# Fitting a nanobody to a Kangiella Mth938-like protein

The surface we'll be looking at was a loop with a phenylalanine in it, flanked by helices and hydrophobic strand residues, with several charged side chains nearby. It belonged to an Mth938-like domain-containing protein from an unclassified Kangiella, and the binder covering it was a nanobody.

Here is the target: MNSYDNSKIIINGVSYSEPIAINGEKIITNSAIPAIKDMSIKDLKSLGFSDYEVVLLGTGNTLEFPDWELVEEAQCLGTPLEIMNTGAACRTFAILAGEGRKVLAILQP

And here is the starting nanobody: QVQLQESGGGLVQAGGSLRLSCAASGRLSRNFIMAWFRQTPGKEREFVAAIYMRAGTTLYADSVKGRLTISRGNAKNTVSLQMNVLKPDDTAVYYCAALDYEGGGLPEYWGQGTQVTVSS

The predicted pose of the binder on its target:
Amino acid sequence: MNSYDNSKIIINGVSYSEPIAINGEKIITNSAIPAIKDMSIKDLKSLGFSDYEVVLLGTGNTLEFPDWELVEEAQCLGTPLEIMNTGAACRTFAILAGEGRKVLAILQP
Amino acid sequence: QVQLQESGGGLVQAGGSLRLSCAASGRLSRNFIMAWFRQTPGKEREFVAAIYMRAGTTLYADSVKGRLTISRGNAKNTVSLQMNVLKPDDTAVYYCAALDYEGGGLPEYWGQGTQVTVSS
Repeated sequence: MNSYDNSKIIINGVSYSEPIAINGEKIITNSAIPAIKDMSIKDLKSLGFSDYEVVLLGTGNTLEFPDWELVEEAQCLGTPLEIMNTGAACRTFAILAGEGRKVLAILQP
Repeated sequence: QVQLQESGGGLVQAGGSLRLSCAASGRLSRNFIMAWFRQTPGKEREFVAAIYMRAGTTLYADSVKGRLTISRGNAKNTVSLQMNVLKPDDTAVYYCAALDYEGGGLPEYWGQGTQVTVSS
């Protein structure tokens, strides 16, 4: 069960205080996920984002707006970002993954 | 310097609809974001919806998804918030906000707010 509480991301009972990415199979802890303001398309590509049907970007406790270039480039490459706070991202991921959708969630604590 | 002008607030019965509008004037890049936030007394402002004005990408709070729709208006630098199936919990002052990307992250400019009241 995935949840978000007190700036910690909880995946199957394990607590993470650093950014992580998850898909329906595993936690991707290959660790170089930058802050929202510094995120670029190169960061998304390193996570294989274009292989997914849906990419959720959880921005932490409150909503942060990524740079327009990131949003536009992801859209142009056919995998638009769904941007929300991290708690919302965890809930949406659970729904989409439960439906069998190929989803990536990139989560800020 | 950017100015935001809201309109469309008012009183409506539960289950009803309202349409809010916001027009931005002043110097903005074509790449700015417009957003709606709301606030009830004693609470912090809460995100409702946003739209990347160039890309058309929209974002919604969970609590309003499926009921509220943000869209670009017919006039330049204008957005609207279509509010359907309104509930008493939607009662709040609704603020239009804007972020010109040079500021990054959080809204830089705020409107004066428009009251939405949903009676049971």

Every structure and outcome was computed, and would need confirming by experiment. Numbering runs sequentially along each chain, without an antibody scheme.

At the start, the binder's I33, F47, A50, L99 and P107 surrounded target F65. Binder R54 and D62 formed salt bridges with target E72 and R91, respectively. Each mutant was built on the running best, and its mutations were carried forward only if it ranked higher.

## Y52M, L59M and Y101E

In CDR2, Y52 hydrogen-bonded to the target's P66 backbone and touched P66, W68, V71 and I83, while L59 met target L63 and I83. In CDR3, Y101 lay against target D67 and W68, bonding to the latter's backbone.

The predicted interface was worse than that of the running best. No reliable pose emerged, though losing two rings and putting glutamate near target D67 were plausible costs.

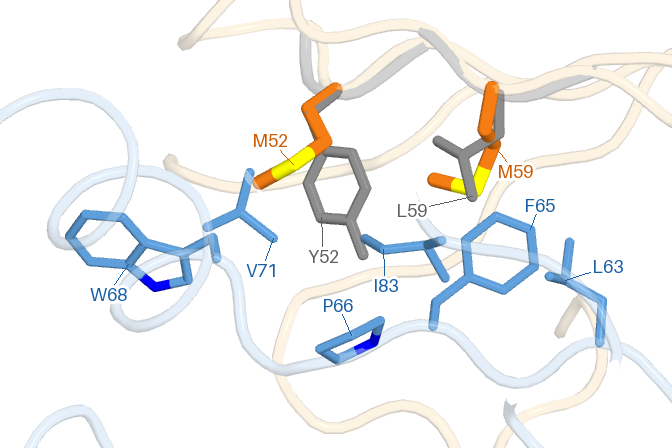
Y52M and L59M on the earlier pose near target L63, P66 and I83, with old side chains gray, new ones orange and target residues blue. These views use one predicted model apiece and draw its polar contacts as dashes; the text goes by what most predictions agree on, which may be fewer bonds.

## N31G and I33V

Over in CDR1, N31 rested on target W68, and I33 on target F65.

Here's what the pair did: it raised predicted affinity, and both mutations stayed. G31 only grazed W68, V33 still met F65, and binder L106 picked up target E64. Smaller side chains may have eased the fit.

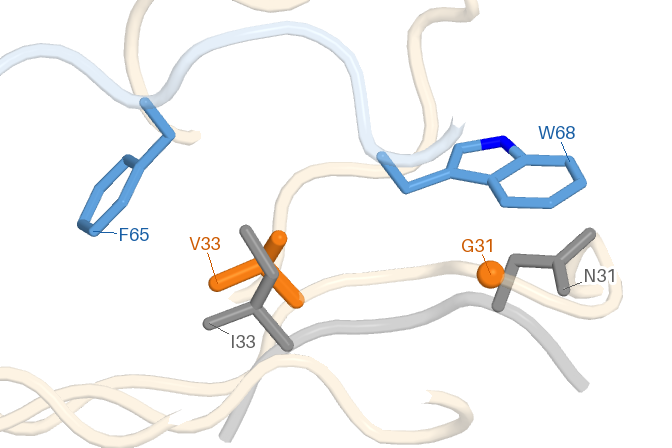
N31G and I33V beside target F65 and W68.

## G31R and P107S

G31 just brushed target W68, while P107 in CDR3 sat against target F65.

From what the model said, these mutations greatly diminished binding. The pose was uncertain, so crowding by arginine and loss of the proline contact both remained possible causes.

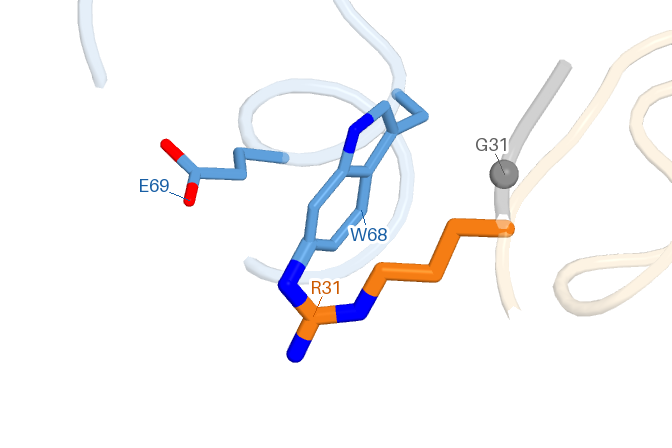
G31R beside target W68 and E69.

## L59I, L99F and G104Y

L59 touched target L63 and I83. In CDR3, L99 now only skimmed target F65, and G104 skimmed target K37 and F65 through D67.

The model's output was impaired binding. I59 kept its neighbors and, like F99, reached F65, while Y104 found no lasting partner. But binder G105, L106 and P107 lost their hold on the target loop, suggesting that added bulk displaced CDR3.

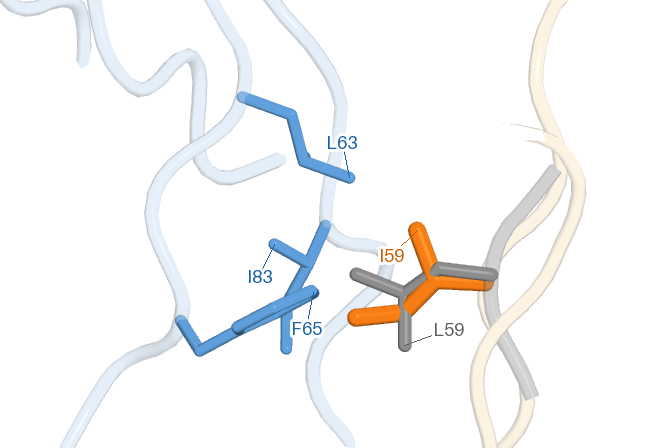
L59I among target L63, F65 and I83.

## A35H and Y52S

A35 in CDR1 scarcely reached target F65. Y52 bonded to the target's P66 backbone and leaned on W68 and V71.

The computed interface came out far worse than the running best's, with no dependable pose. Serine was probably too short to stand in for tyrosine, and histidine may have crowded F65.

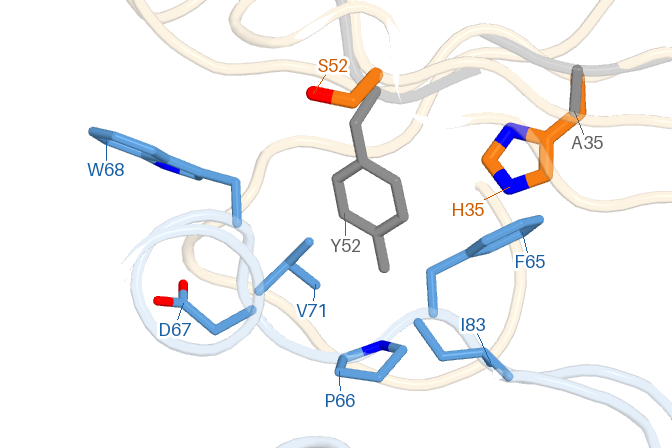
A35H and Y52S on the earlier pose, near target F65, P66, W68 and V71.

## Y52H, G104A and G105R

Y52 held target P66, W68 and V71. G104 lightly touched the target loop, and G105 made a backbone-to-backbone hydrogen bond with target F65.

Here's what these three did: they sharply lowered predicted affinity. Without a trustworthy pose, we couldn't separate losing the tyrosine from losing two flexible glycines.

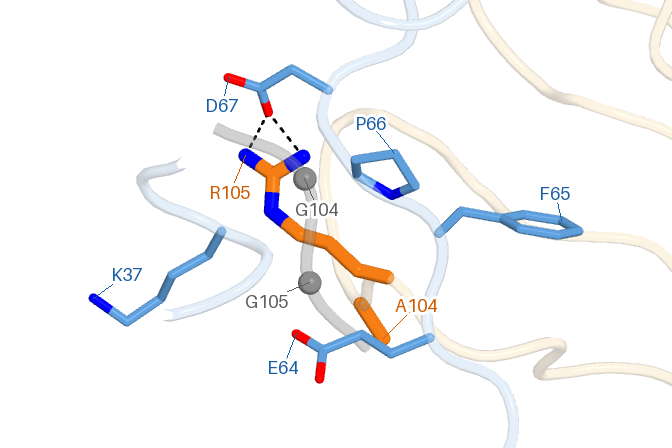
G104A and G105R near target K37, E64 and F65.

## G104K and P107S

G104 hovered by target K37 and the loop, and P107 pressed on target F65.

According to the model, this pair likely had little effect on binding, so it wasn't kept. Neither new residue made a steady contact, and binder G105 and L106 lost theirs, which left the tie unexplained. Since P107S was tolerated here, G31R became the likelier cause of the earlier drop.

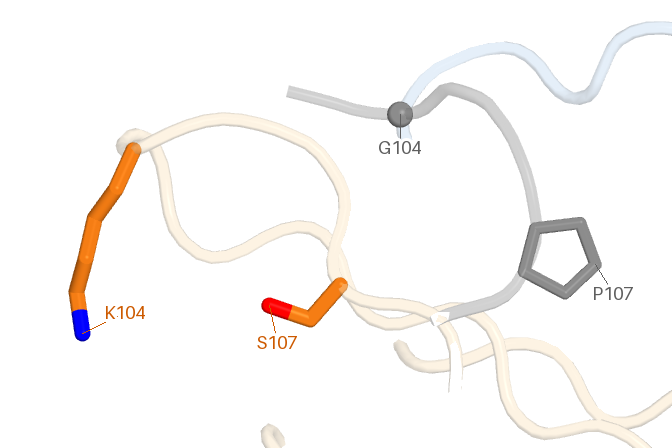
G104K and P107S, with the old binder laid onto the new pose.

## Y101F

This mutation removed one hydroxyl from Y101, which by now made only glancing contact with target D67.

The model returned improved binding, and F101 joined the running best. Its ring lay along target F65, P66, D67 and W68, perhaps settling closer with no hydroxyl to accommodate. Binder Y52 gained target F65 and A55 bonded to target Q75, although binder F47 and G105 loosened on F65, and L106 left target E64.

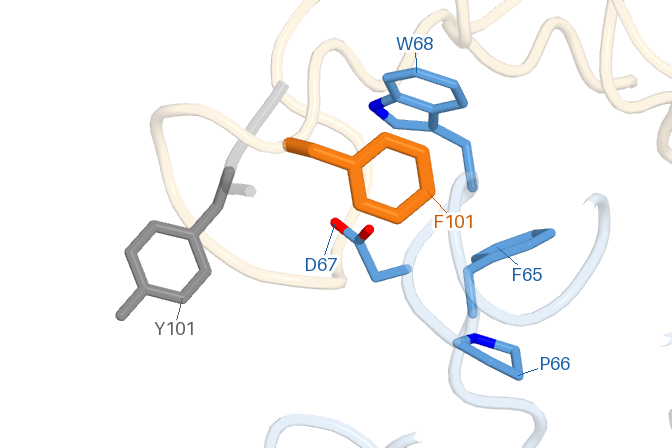
Y101F against target F65, P66, D67 and W68.

## G31A and L59R

G31 sat at the edge of target W68, and L59 covered target L63, F65 and I83.

This mutant's predicted interface fell far below the running best's. It had no reliable pose, but putting a charge onto that hydrophobic patch was a plausible penalty.

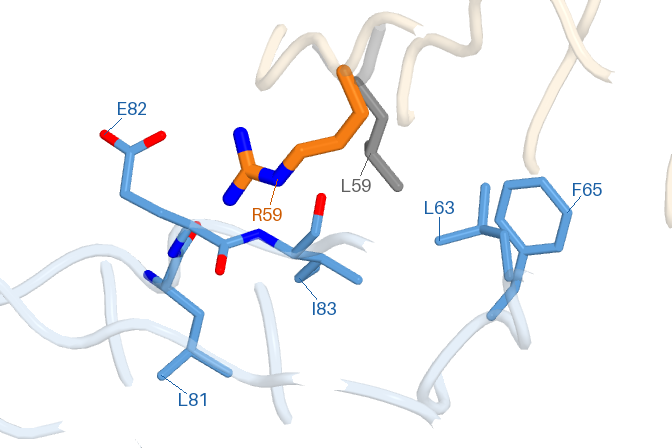
L59R on the earlier pose, near target L63, F65 and I83.

## D100Q

D100, in CDR3, had no lasting contact with the target.

Here's what glutamine did there: it lowered predicted affinity. Q100 made no steady contact either, but neighboring F101 lost target F65, P66 and D67, while binder F47, G103 and G105 gained contacts. The aspartate may have helped shape the loop that presented F101.

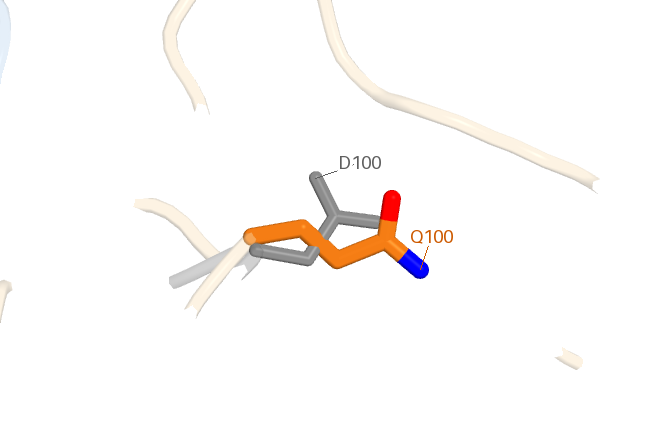
D100Q in the binder.

## G31I and Y52W

Both side chains grew here. G31 had grazed target W68, and Y52 had nestled among target F65, W68 and V71, bonding to the P66 backbone.

Going by the model, binding was greatly diminished. No pose was convincing; either larger residue might have clashed, and tryptophan lacked tyrosine's hydroxyl.

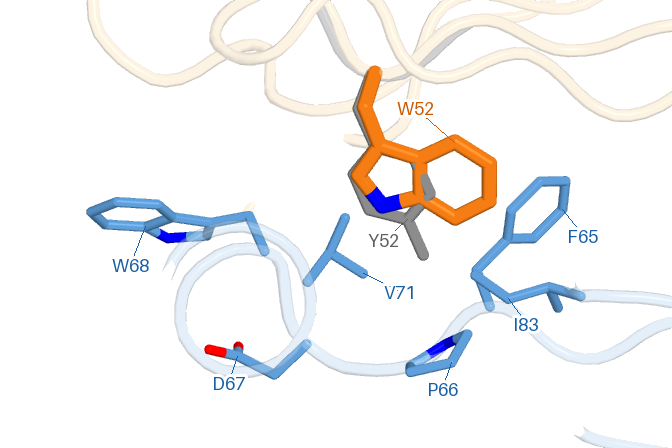
Y52W on the earlier pose, among target F65, P66, W68 and V71.

## A55N

A55, in CDR2, used its backbone to hydrogen-bond with target Q75.

The model reported impaired binding. N55 only brushed target E72 and Q75. Despite gains elsewhere, binder Y52, R54 and L59 lost packing against target F65, E72 and L63, respectively, so asparagine may have unsettled CDR2.

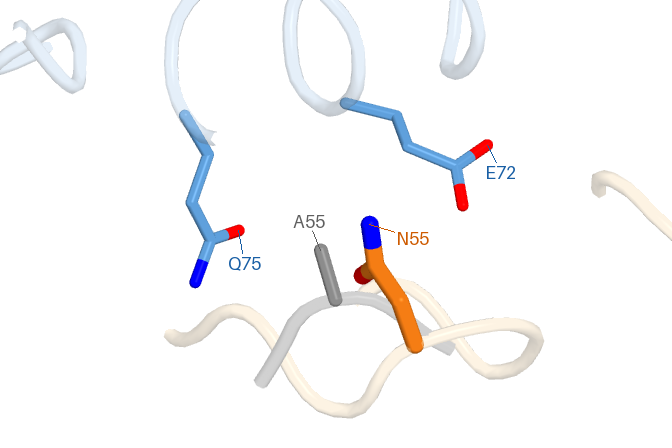
A55N beside target E72 and Q75.

## Y52K

Now Y52 changed alone, at its site among target F65, P66, W68 and V71.

The predicted interface was far worse than that of the running best, and the pose was unresolved. Lysine presumably offered a charge where a flat ring suited these largely nonpolar neighbors.

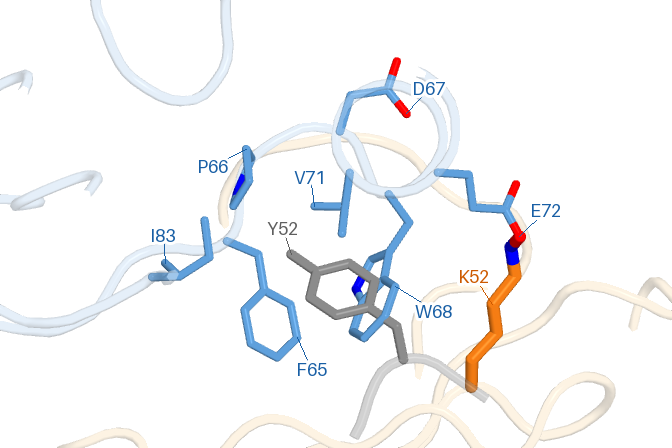
Y52K among target F65, P66, W68 and V71.

## F101V

F101 stretched along the target from F65 to W68.

Here's what valine did: it reduced predicted affinity. V101 held no steady contact, although binder G103, G105 and P107 gained some on the target loop. Being hydrophobic apparently wasn't enough without the ring's reach.

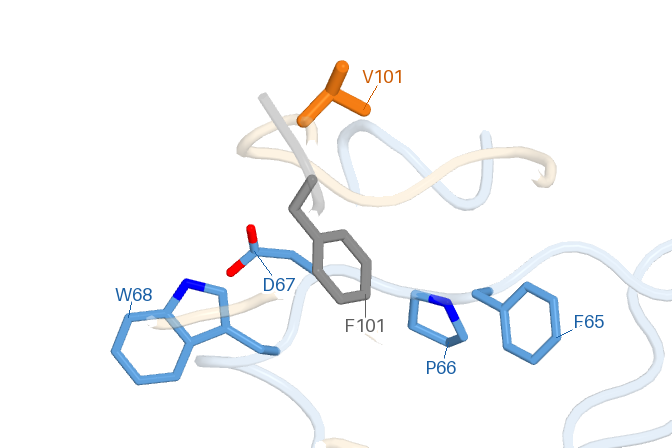
F101V beside target F65, P66, D67 and W68.

## T57A

T57, in CDR2, rested on target V71 and hydrogen-bonded to target Q75.

From what the model said, alanine likely left binding about the same, and threonine stayed. A57 hardly reached either partner, suggesting that those contacts contributed little on balance.

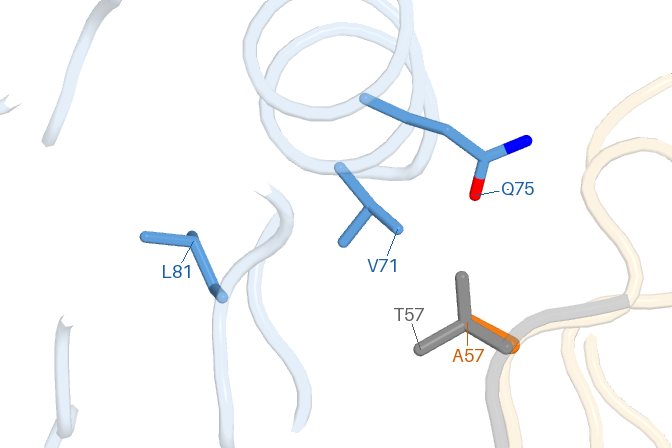
T57A near target V71, Q75 and L81.

## R54I and T57Y

R54, also in CDR2, lay against target E72 in a salt bridge, while T57 met target V71 and Q75.

The model's output was severely impaired binding, without a credible pose. The cause could have been the missing charge pair, the tyrosine's bulk, or both.

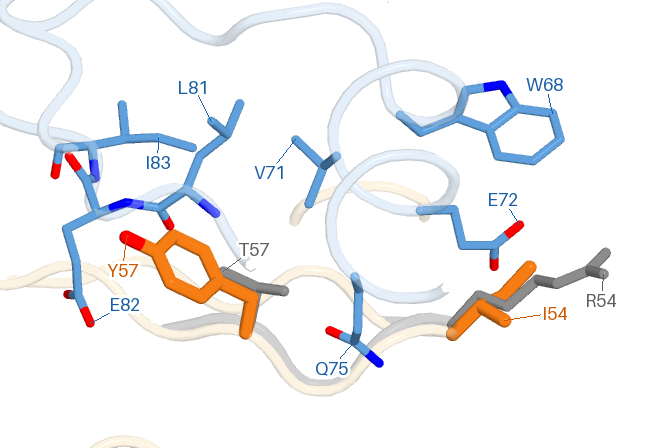
R54I and T57Y on the earlier pose, near target V71, E72 and Q75.

## L59P, E102R and G105N

L59 covered target L63, F65 and I83. In CDR3, E102 had no steady partner, and G105 now only skimmed target E64 and F65.

The predicted interface was far better than the running best's, and all three mutations were carried forward. P59 kept just I83, and R102 stayed free. N105 lay against target K37 and F65 and restored the backbone bond to F65. Binder Y52, D62 and L106 gained target I83, A88 and E64, respectively. A firmer grip on the loop may have helped, but no mutation was tested alone.

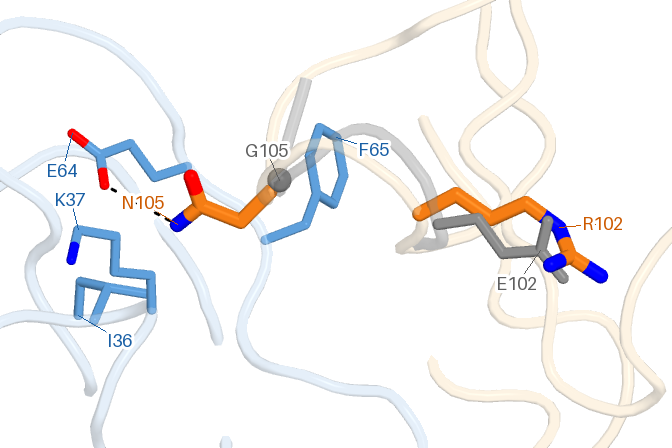
E102R and G105N, with target I36, K37, E64 and F65.

## P107G

P107 set its ring against target F65.

Here's what glycine did: it cut predicted affinity steeply. G107 lost that contact and the pose shifted, separating binder T57, D62 and F101 from target V71, A88 and W68, respectively. Since serine had once been tolerated here, glycine's flexibility in this altered CDR3 may have mattered more than the missing contact.

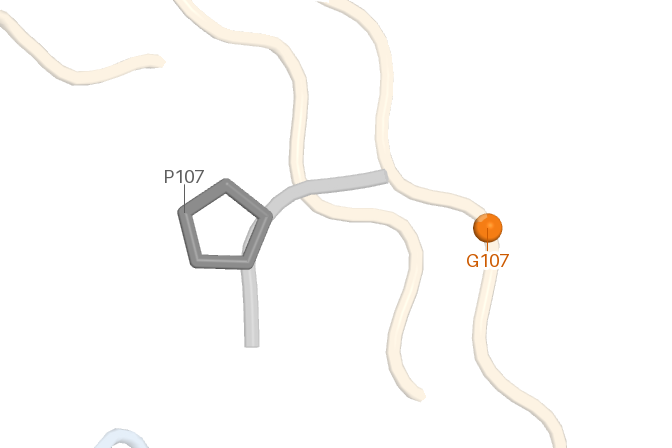
P107G, with the old binder laid onto the new pose.

## A55N on the updated binder

The backbone of A55 still bonded to target Q75.

By the model's account, asparagine greatly diminished binding this time. N55 did hydrogen-bond to Q75, but binder N105 lost target K37 and its backbone bond to F65, and L106 lost target E64. A local bond may have come at the expense of CDR3's seating.

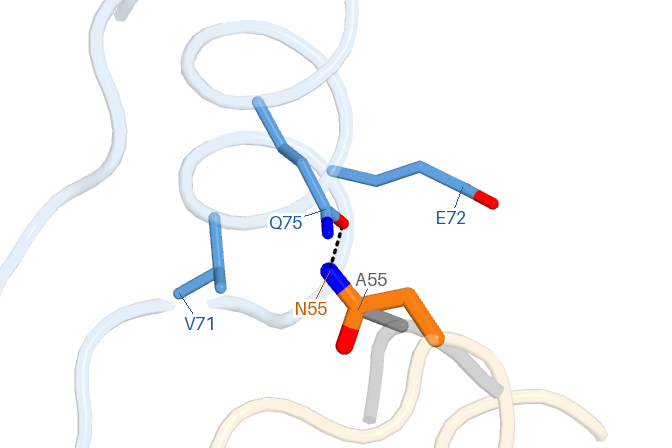
A55N near target V71, E72 and Q75.

## What this target wanted

The best design carried N31G, I33V, L59P, Y101F, E102R and G105N. Its predicted binding was far better than the starting nanobody's, and its interface was modelled with confidence.

Here is its sequence: QVQLQESGGGLVQAGGSLRLSCAASGRLSRGFVMAWFRQTPGKEREFVAAIYMRAGTTPYADSVKGRLTISRGNAKNTVSLQMNVLKPDDTAVYYCAALDFRGGNLPEYWGQGTQVTVSS

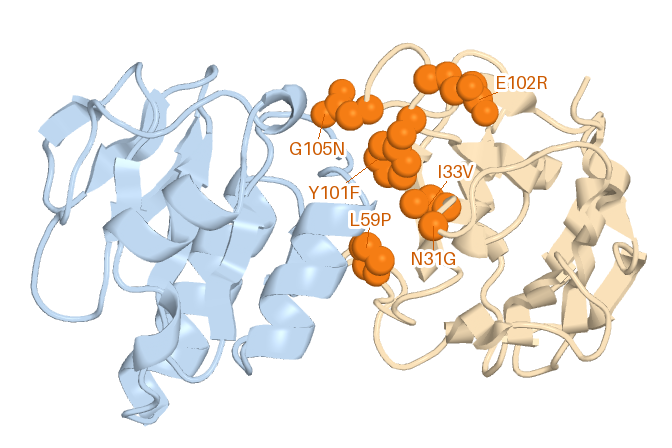
The final complex, with the target pale blue, the binder pale orange and side chains that differ from the start as orange spheres.

So what should we take away? The predictions favored a largely nonpolar enclosure for target F65, built from binder V33, F47, A50, Y52, L99, F101 and P107. At binder position 52 they favored tyrosine, which both packed and bonded to the target's P66 backbone. Every mutant replacing it fared worse, though only lysine was tested alone. At 101, phenylalanine beat both tyrosine and valine.

Around that core, the favored binder paired R54 and D62 with target E72 and R91, kept a small alanine at 55, and retained D100 beside F101. G31 with V33, and P59 with R102 and N105, earned their places only as groups, while position 57 tolerated alanine.

The predictions argued against asparagine at 55, glutamine at 100 and glycine at 107. Less directly, because other mutations came along, they also discouraged bulk at 31 and a charge at 59.